User: This nanobody covers a patch of PqqD, a pyrroloquinoline quinone biosynthesis protein, where a strand lies beside helices bearing both hydrophobic and acidic side chains.

The target sequence is: MEELNTRLAQCYKKDDQLVSREIAGELILVPIRAHANELDSIFTLNETGAWIWEQLDGEKSLAEICSGLVSEFEVNTETAEQDLLEIIQNLEAIQAVVKV

The starting nanobody is: QVQLVESGGSLVQPGGSLRLSCAASGRTSSRYHMGWFRQAPGKEREFVAAILGSEGIRNYADSAKGRFTLSRDNTKNTVYLQMNSLKPDDTAVYYCAAVNRYFGFVSAGNVAYWGQGTQVTVSS

The predicted pose of the binder on its target:
């Protein structure tokens, strides 16, 4: 069973093994280190994704980030929640973020 | 939460054409970057084509440029890959992929949902 409020109460922080650079309004994430059977991949976040990334400080919950996303980008709450949880799951899978 | 179902893969002769479909359910596909990857036997899964966001900038791998055309029908929540001038090297399982729209581009590493794949075989 999946509880939306439980998932949104979690906090995440950026993994220290990535560097970020802004190029042309987008944020590029580059892993500092690669394992043998993993791709050394560059990831790009658009303006909204970059904003979310900057909120991941280990202290703000995903619910707080979602509220900010709604107000800053004029997106409805249901869409913001779904999109946020999804990108956090993607970022966690590539070890870009860590659950606190 | 999103299910992607590919169809349209079959056996075709070199020089032939084929259209692949990817039907999405659960959420509208326009909320994602939608793309196609393929995997030939013994090879890694490789990017073929993507359509970005609801407004539809299209990116193609070099091997697909000029031969493949990607399109989206939002009323059917479906993405199409029209493949023309097919070659034996195009033989692969083709996978539909959905990427969260907050990424800037499509890569295998940022795919949120994969389809089960549809086999394309180009044989002479």
């Amino acid at each position: 069973m999946e509880e939306l409020n439980t998932r949104l109460a979690q906090c995440y922080k950026k993994d220290d093994q990535l560097v970020s650079r802004e190029i042309a309004g987008e944020l590029i994430l580059v892993p500092i280190r690669a394992h043998a059977n993993e791709l050394d991949s560059i990831f790009t976040l658009n303006e909204t994704g970059a904003w979310i990334w900057e909120q991941l400080d280990g202290e703000k919950s995903l619910a707080e980030i979602c509220s900010g996303l709604v107000s800053e980008f004029e997106v409805n709450t249901e869409t913001a929640e779904q999109d946020l949880l999804e990108i956090i799951q993607n970022l966690e899978a590539i070890q870009a973020v860590v659950k606190v | 939460q999103v299910q992607l179902v590919e169809s349209g893969g079959s056996l075709v002769q070199p020089g032939g054409s084929l259209r692949l479909s990817c039907a999405a359910s659960g959420r509208t596909s326009s909320r994602y970057h939608m793309g196609w990857f393929r995997q030939a036997p013994g090879k890694e899964r490789e990017f073929v084509a993507a359509i970005l966001g609801s407004e539809g900038i299209r990116n193609y791998a070099d091997s697909a440029k000029g031969r493949f055309t990607l399109s989206r029908d939002n009323t059917k929540n479906t993405v199409y890959l029209q493949m023309n001038s097919l070659k034996p090297d195009d033989t692969a399982v083709y996978y539909c992929a959905a990427v969260n729209r907050y990424f800037g581009f499509v890569s295998a590493g940022n795919v949120a949902y994969w389809g089960q794949g549809t086999q394309v075989t180009v044989s002479s």

How do they meet?

Reply: The binder's CDR3 runs along target Phe43 to Asn46 and reaches the helical surface around Ile87, while its CDR1 meets target Gln82, Asp83 and Glu86. Numbering is sequential along each chain, not by an antibody scheme. All structures and binding effects here are computed, not measured. Each candidate is compared with the template, the best design so far.

User: Binder Phe103 in CDR3 rests against target Leu45, Ile87, Asn90 and Leu91. Is Phe103 to Trp expected to keep, gain or lose binding?

Reply: It is likely to lose a great deal. No reliable bound arrangement emerges, so there are no contacts to explain why.

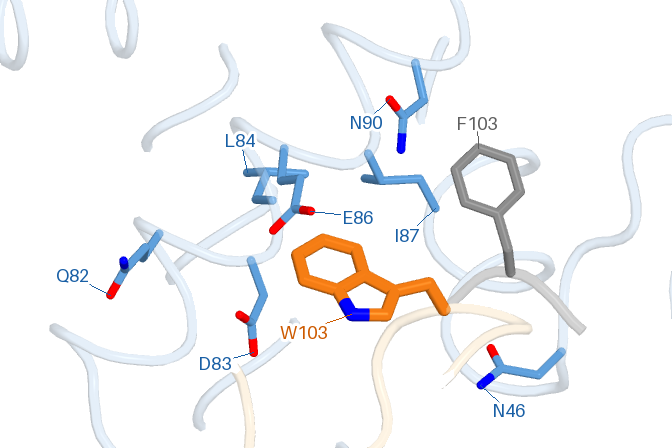
Phe103 to Trp near target Glu86, Ile87 and Asn90, with the old side chain gray, the new one orange and target residues blue. Only one of the repeated predictions is pictured each time, with dashes for its possible hydrogen bonds; the text follows the consensus of the predictions, so the two can differ.

User: Binder Phe105 lies against target Phe43 and Thr44. Does Phe105 to His bring stronger binding?

Reply: Yes, stronger binding is predicted, and this candidate becomes the template. His keeps both contacts and hydrogen bonds to the backbone and side chain of target Thr44, although binder Arg31 loses its bond to target Gln82. A compact polar ring probably suits this strand edge.

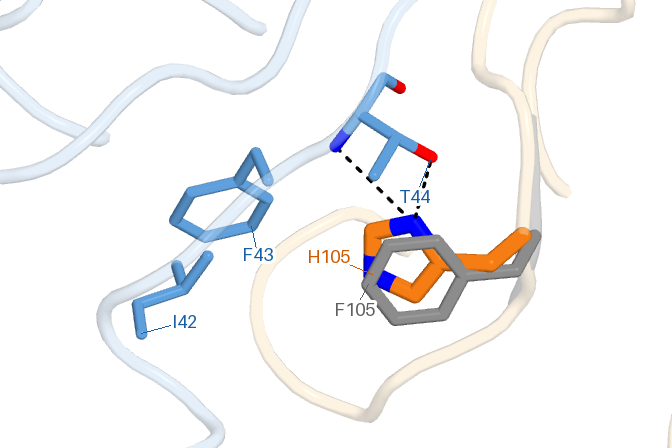
Phe105 to His beside target Ile42, Phe43 and Thr44.

User: Binder Asn110 in CDR3 touches target Phe43. With Asn110 to Gln, would binding suffer?

Reply: Yes, in the prediction. Gln adds a hydrogen bond to the target's Thr44 backbone, but binder Gly104 loses one to Thr44 and binder Asn100 loses one to target Glu86. The longer side chain may nudge the loop out of place.

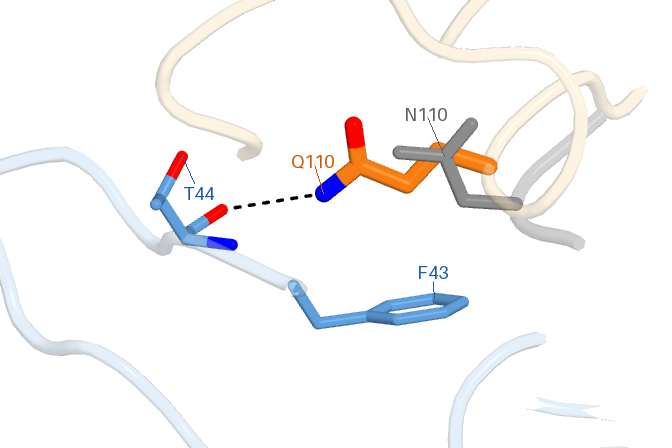
Asn110 to Gln beside target Phe43 and Thr44.

User: Back at binder Phe103, by target Leu45 and Ile87, does Phe103 to Met make a weaker binder?

Reply: Yes, a weaker one is predicted. Met touches only target Phe43, giving up all the ring's partners. A flexible chain seems a poor replacement for a broad aromatic face.

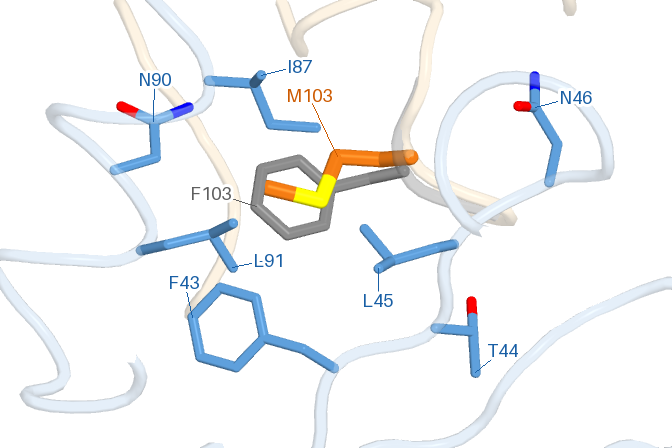
Phe103 to Met near target Phe43, Leu45 and Ile87.

User: Against that same target patch, should Phe103 to Leu keep, gain or lose binding?

Reply: A large loss is likely, and the model finds no dependable complex. Hydrophobicity alone apparently falls short here.

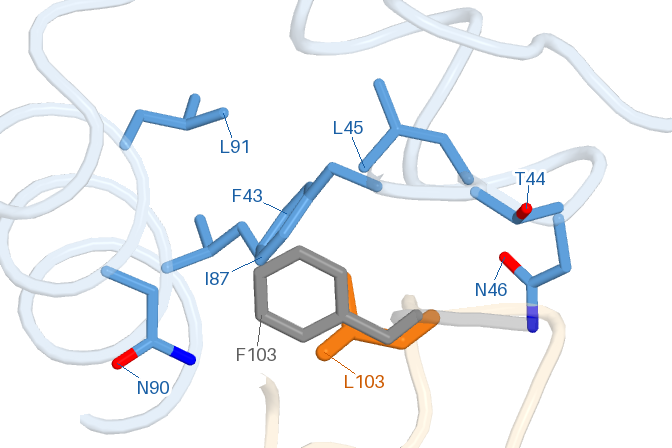
Phe103 to Leu near target Leu45, Ile87 and Leu91.

User: Binder Gly104 hydrogen bonds through its backbone to target Thr44. Does Gly104 to Trp strengthen binding?

Reply: No, predicted binding weakens greatly, with no trustworthy placement. The close backbone pairing may leave no room for a bulky ring, or may need glycine's flexibility.

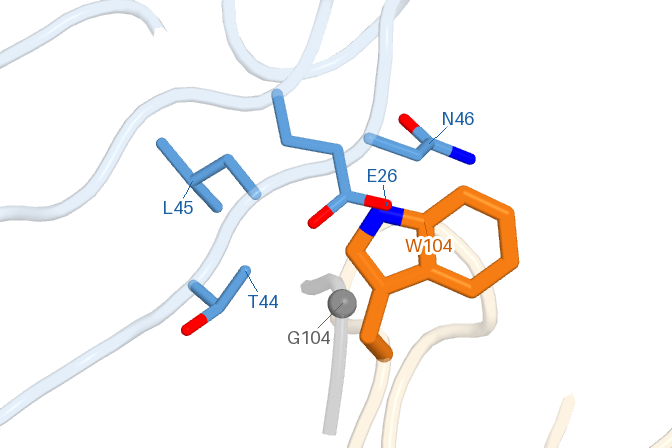
Gly104 to Trp near target Thr44, Leu45 and Asn46.

User: Binder His105 touches target Phe43 and bonds to Thr44. Would binding suffer with His105 to Tyr?

Reply: Yes, severely, by prediction, and the docking becomes uncertain. Tyr is longer than either His or Phe and probably cannot reproduce the histidine's bonding geometry.

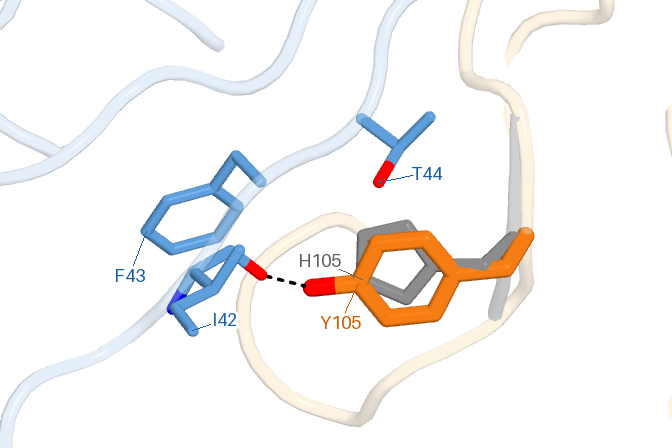
His105 to Tyr beside target Ile42, Phe43 and Thr44.

User: Binder Phe103 still covers target Leu45, Ile87 and Leu91. Does Phe103 to Arg give a weaker binder?

Reply: Yes, far weaker in the model, with no credible complex. Burying a charge among those hydrophobic residues is probably costly.

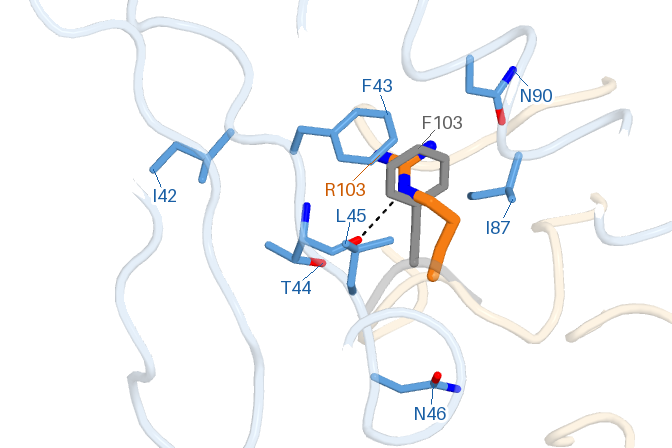
Phe103 to Arg near target Leu45, Ile87 and Asn90.

User: Binder Arg31 in CDR1 hydrogen bonds to target Thr79 and forms a salt bridge with Asp83. Is Arg31 to Lys expected to keep, gain or lose binding?

Reply: It is likely to keep it. Lys makes no lasting contact, which suggests these peripheral interactions contribute little. The template retains Arg.

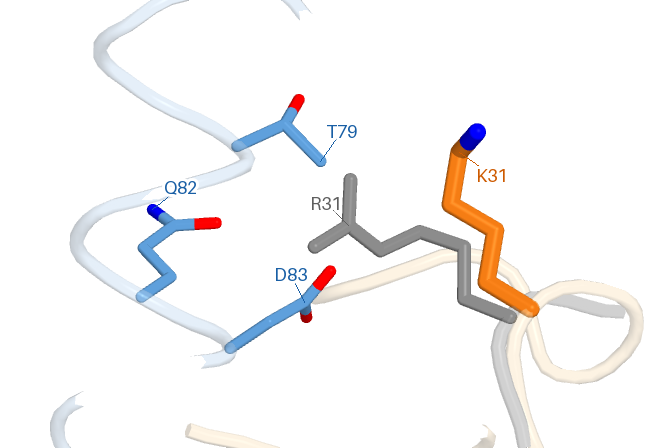
Arg31 to Lys near target Thr79, Gln82 and Asp83.

User: With His105 in the template, binder Phe103 meets target Leu45, Ile87, Asn90 and Leu91. Does Phe103 to Trp bring stronger binding in this setting?

Reply: Yes, much stronger binding is predicted, and the substitution is carried forward. Trp keeps those partners, reaches target Phe43 and hydrogen bonds to Asn90, while binder Gly104 and His105 each give up a bond to target Thr44. The larger ring probably covers the patch better. Only position 105 distinguishes this from the earlier Trp candidate, so the benefit depends on that neighbor, though the contacts do not show why.

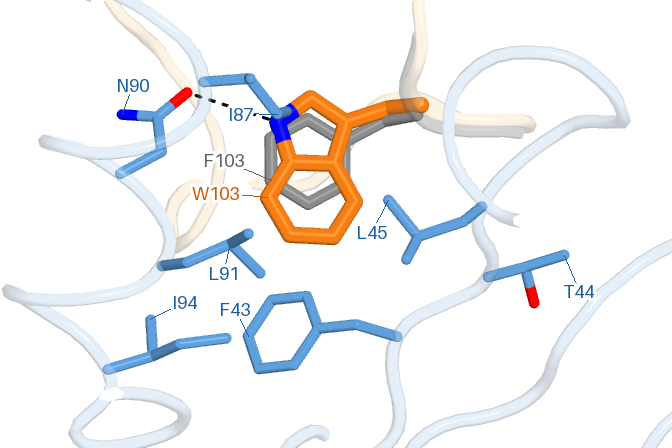
Phe103 to Trp among target Phe43, Leu45, Ile87, Asn90 and Leu91.

User: Binder Tyr102 pairs its backbone with target Asn46 and nestles against Thr48, Gly49, Ile52, Asp83 and Ile87. Would binding suffer with Tyr102 to Phe?

Reply: No, it is expected to hold steady. Phe keeps those contacts and adds target Leu69, so the hydroxyl seems dispensable. Tyr stays in the template.

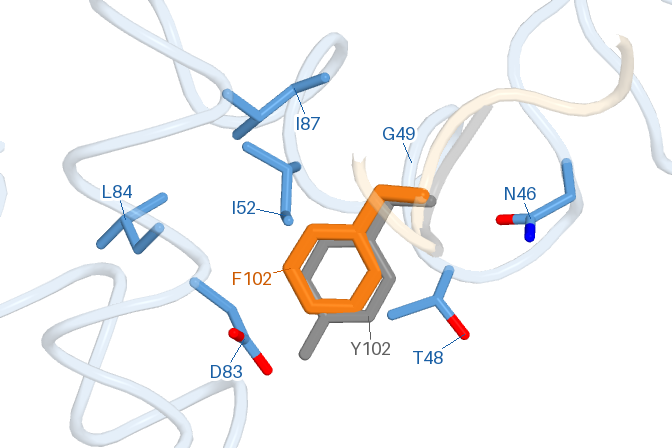
Tyr102 to Phe among target Thr48, Gly49, Ile52 and Ile87.

User: Binder Ala112 in CDR3 just grazes target Asn90. Does Ala112 to Arg make a weaker binder?

Reply: Yes, the prediction is weaker. Arg hydrogen bonds to target Gln89, but binder Asn100 loses its bond to target Glu86, and binder Tyr113 no longer leans on that glutamate. The new bond apparently cannot repay the disturbance.

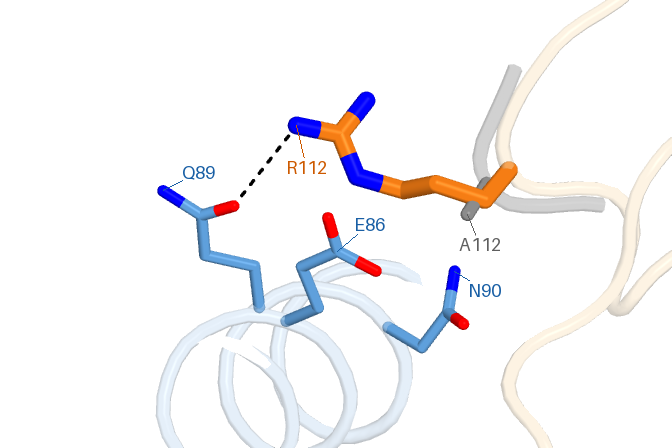
Ala112 to Arg near target Glu86, Gln89 and Asn90.

User: Binder Tyr102 fills the space by target Ile52 and Ile87. Should Tyr102 to Arg keep, gain or lose binding?

Reply: A heavy loss is likely, with no reliable binding mode. Despite target Asp83 nearby, this largely nonpolar recess probably disfavors a charge.

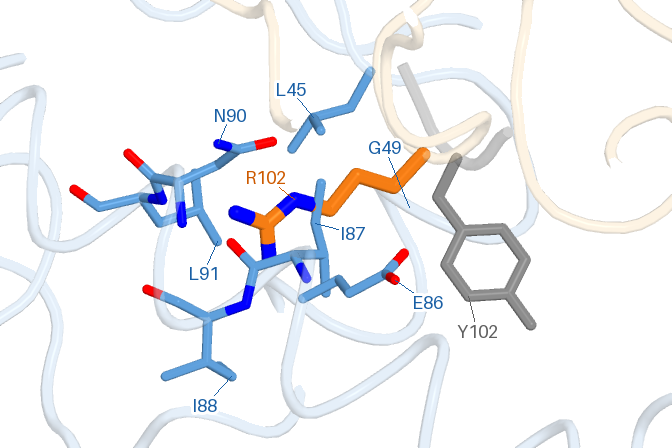
Tyr102 to Arg, overlaid on the template's pose, near target Leu45, Gly49 and Ile87.

User: Binder Arg27 in CDR1 now only brushes target Thr79 and Gln82. Does Arg27 to His strengthen binding?

Reply: No, predicted binding roughly matches the template, which keeps Arg. His forms no persistent contact, but there seems little to lose.

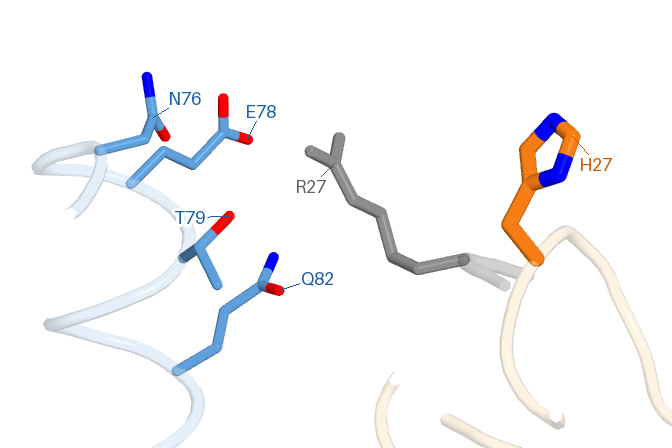
Arg27 to His near target Glu78, Thr79 and Gln82.

User: Binder Asn100 hydrogen bonds to target Glu86 and the Asp83 backbone, and touches Ile87. Would binding suffer with Asn100 to Ile?

Reply: Yes, a steep drop is predicted, with no convincing complex. Ile's side chain cannot make those bonds, and its branching may crowd the helix.

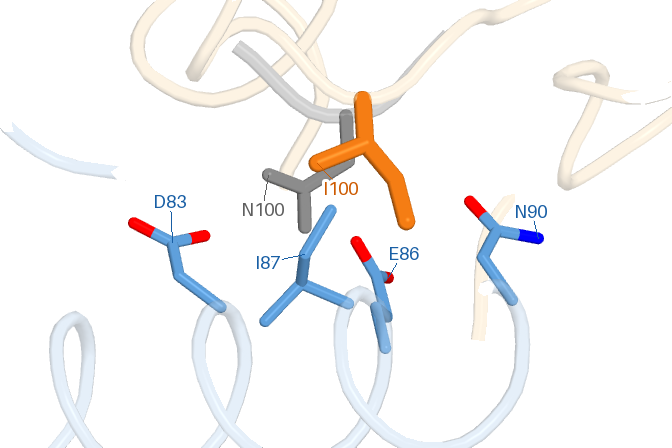
Asn100 to Ile, overlaid on the template's pose, near target Asp83, Glu86 and Ile87.

User: Binder Arg101 bonds through its backbone to target Asn46 and forms a salt bridge with Asp83. Does Arg101 to Pro make a weaker binder?

Reply: Not weaker; it is predicted to be stronger and becomes the template. The backbone bond survives, while the salt bridge goes, as does binder Arg31's packing against target Thr79. The contacts do not explain the gain, but a compact side chain may suit the loop better.

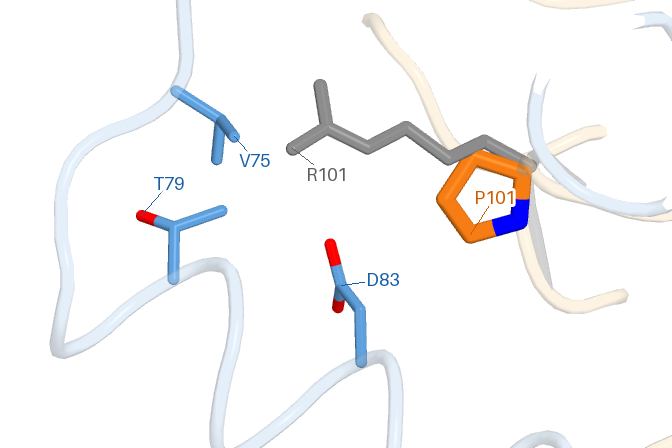
Arg101 to Pro near target Val75, Thr79 and Asp83.

User: Binder Tyr102 still touches target Thr48, Gly49, Ile52, Asp83 and Ile87. Is Tyr102 to Ile expected to keep, gain or lose binding?

Reply: It is likely to keep it, and Tyr is retained. Ile loses target Gly49 and Ile52 but holds the other contacts and the backbone bond to Asn46. Elsewhere, binder Arg27 loses salt bridges while new hydrogen bonds form. A sizable hydrophobic group seems sufficient, even without a ring.

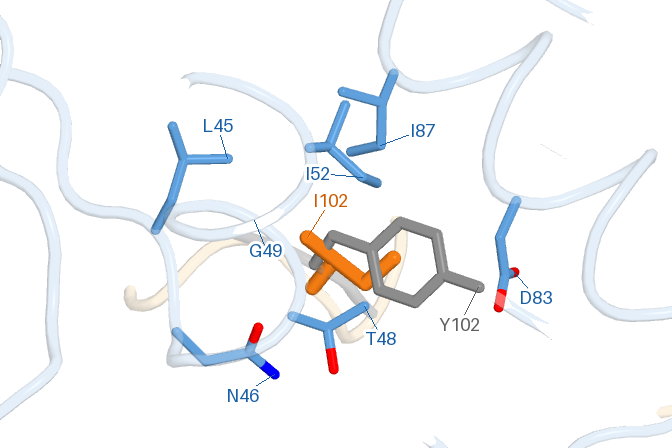
Tyr102 to Ile among target Asn46, Thr48, Asp83 and Ile87.

User: In that same target recess, does Tyr102 to Ser bring stronger binding?

Reply: No, computed binding weakens sharply. Only the backbone bond to target Asn46 remains, so Ser probably leaves the space unfilled.

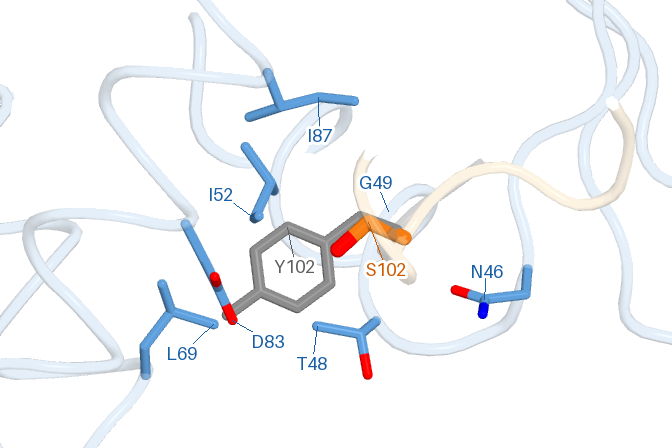
Tyr102 to Ser near target Asn46, Thr48, Ile52 and Ile87.

User: Binder Pro101 makes just its backbone bond to target Asn46. Would binding suffer with Pro101 to Val?

Reply: No, it should hold steady in the model, and Pro stays. Val keeps that bond. Binder Tyr102 gains a hydrogen bond to target Asp83, while binder Trp103 loses one to target Asn46. Proline's rigid ring therefore seems unnecessary.

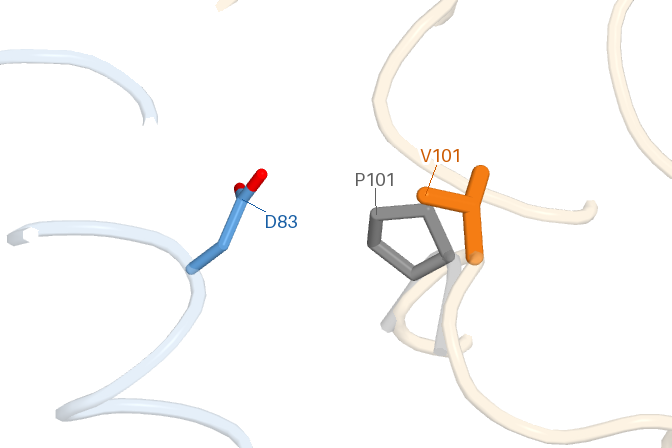
Pro101 to Val near target Asp83.

User: Which design is best overall?

Reply: The one combining Phe105 to His, Phe103 to Trp and Arg101 to Pro. It is predicted to bind far better than the start, with a confidently modelled interface.

Its sequence is: QVQLVESGGSLVQPGGSLRLSCAASGRTSSRYHMGWFRQAPGKEREFVAAILGSEGIRNYADSAKGRFTLSRDNTKNTVYLQMNSLKPDDTAVYYCAAVNPYWGHVSAGNVAYWGQGTQVTVSS

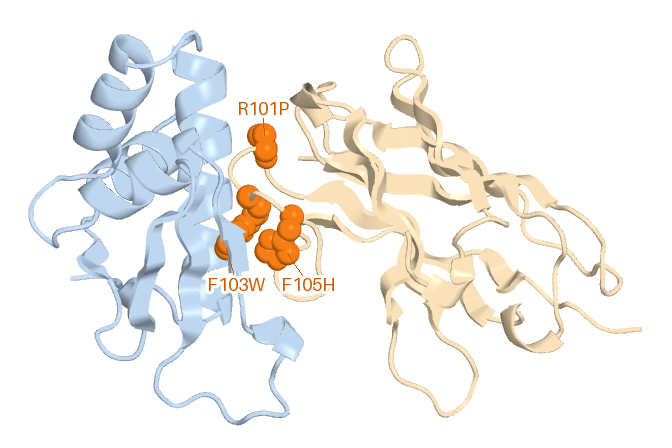
The final complex, with the target pale blue, the binder pale orange and side chains that differ from the start as orange spheres.

User: What does this target want from a binder?

Reply: The predictions favor an interface carried by binder positions 100 to 105. They favor Asn100 bonding to the target's acidic helix, a compact residue such as Pro or Val at 101, and a sizable hydrophobic side chain at 102. At 103 they favor an aromatic ring over target Leu45, Ile87 and Leu91, ideally Trp when accompanied by His105. Gly104 and His105 suit the strand edge at target Thr44.

They disfavor Arg or Ser at 102, Met, Leu or Arg at 103, Ile at 100, and extra bulk at 104 or 105. Longer side chains at 110 and 112 add a hydrogen bond but cost existing contacts, while the CDR1 arginines at 27 and 31 each appear replaceable.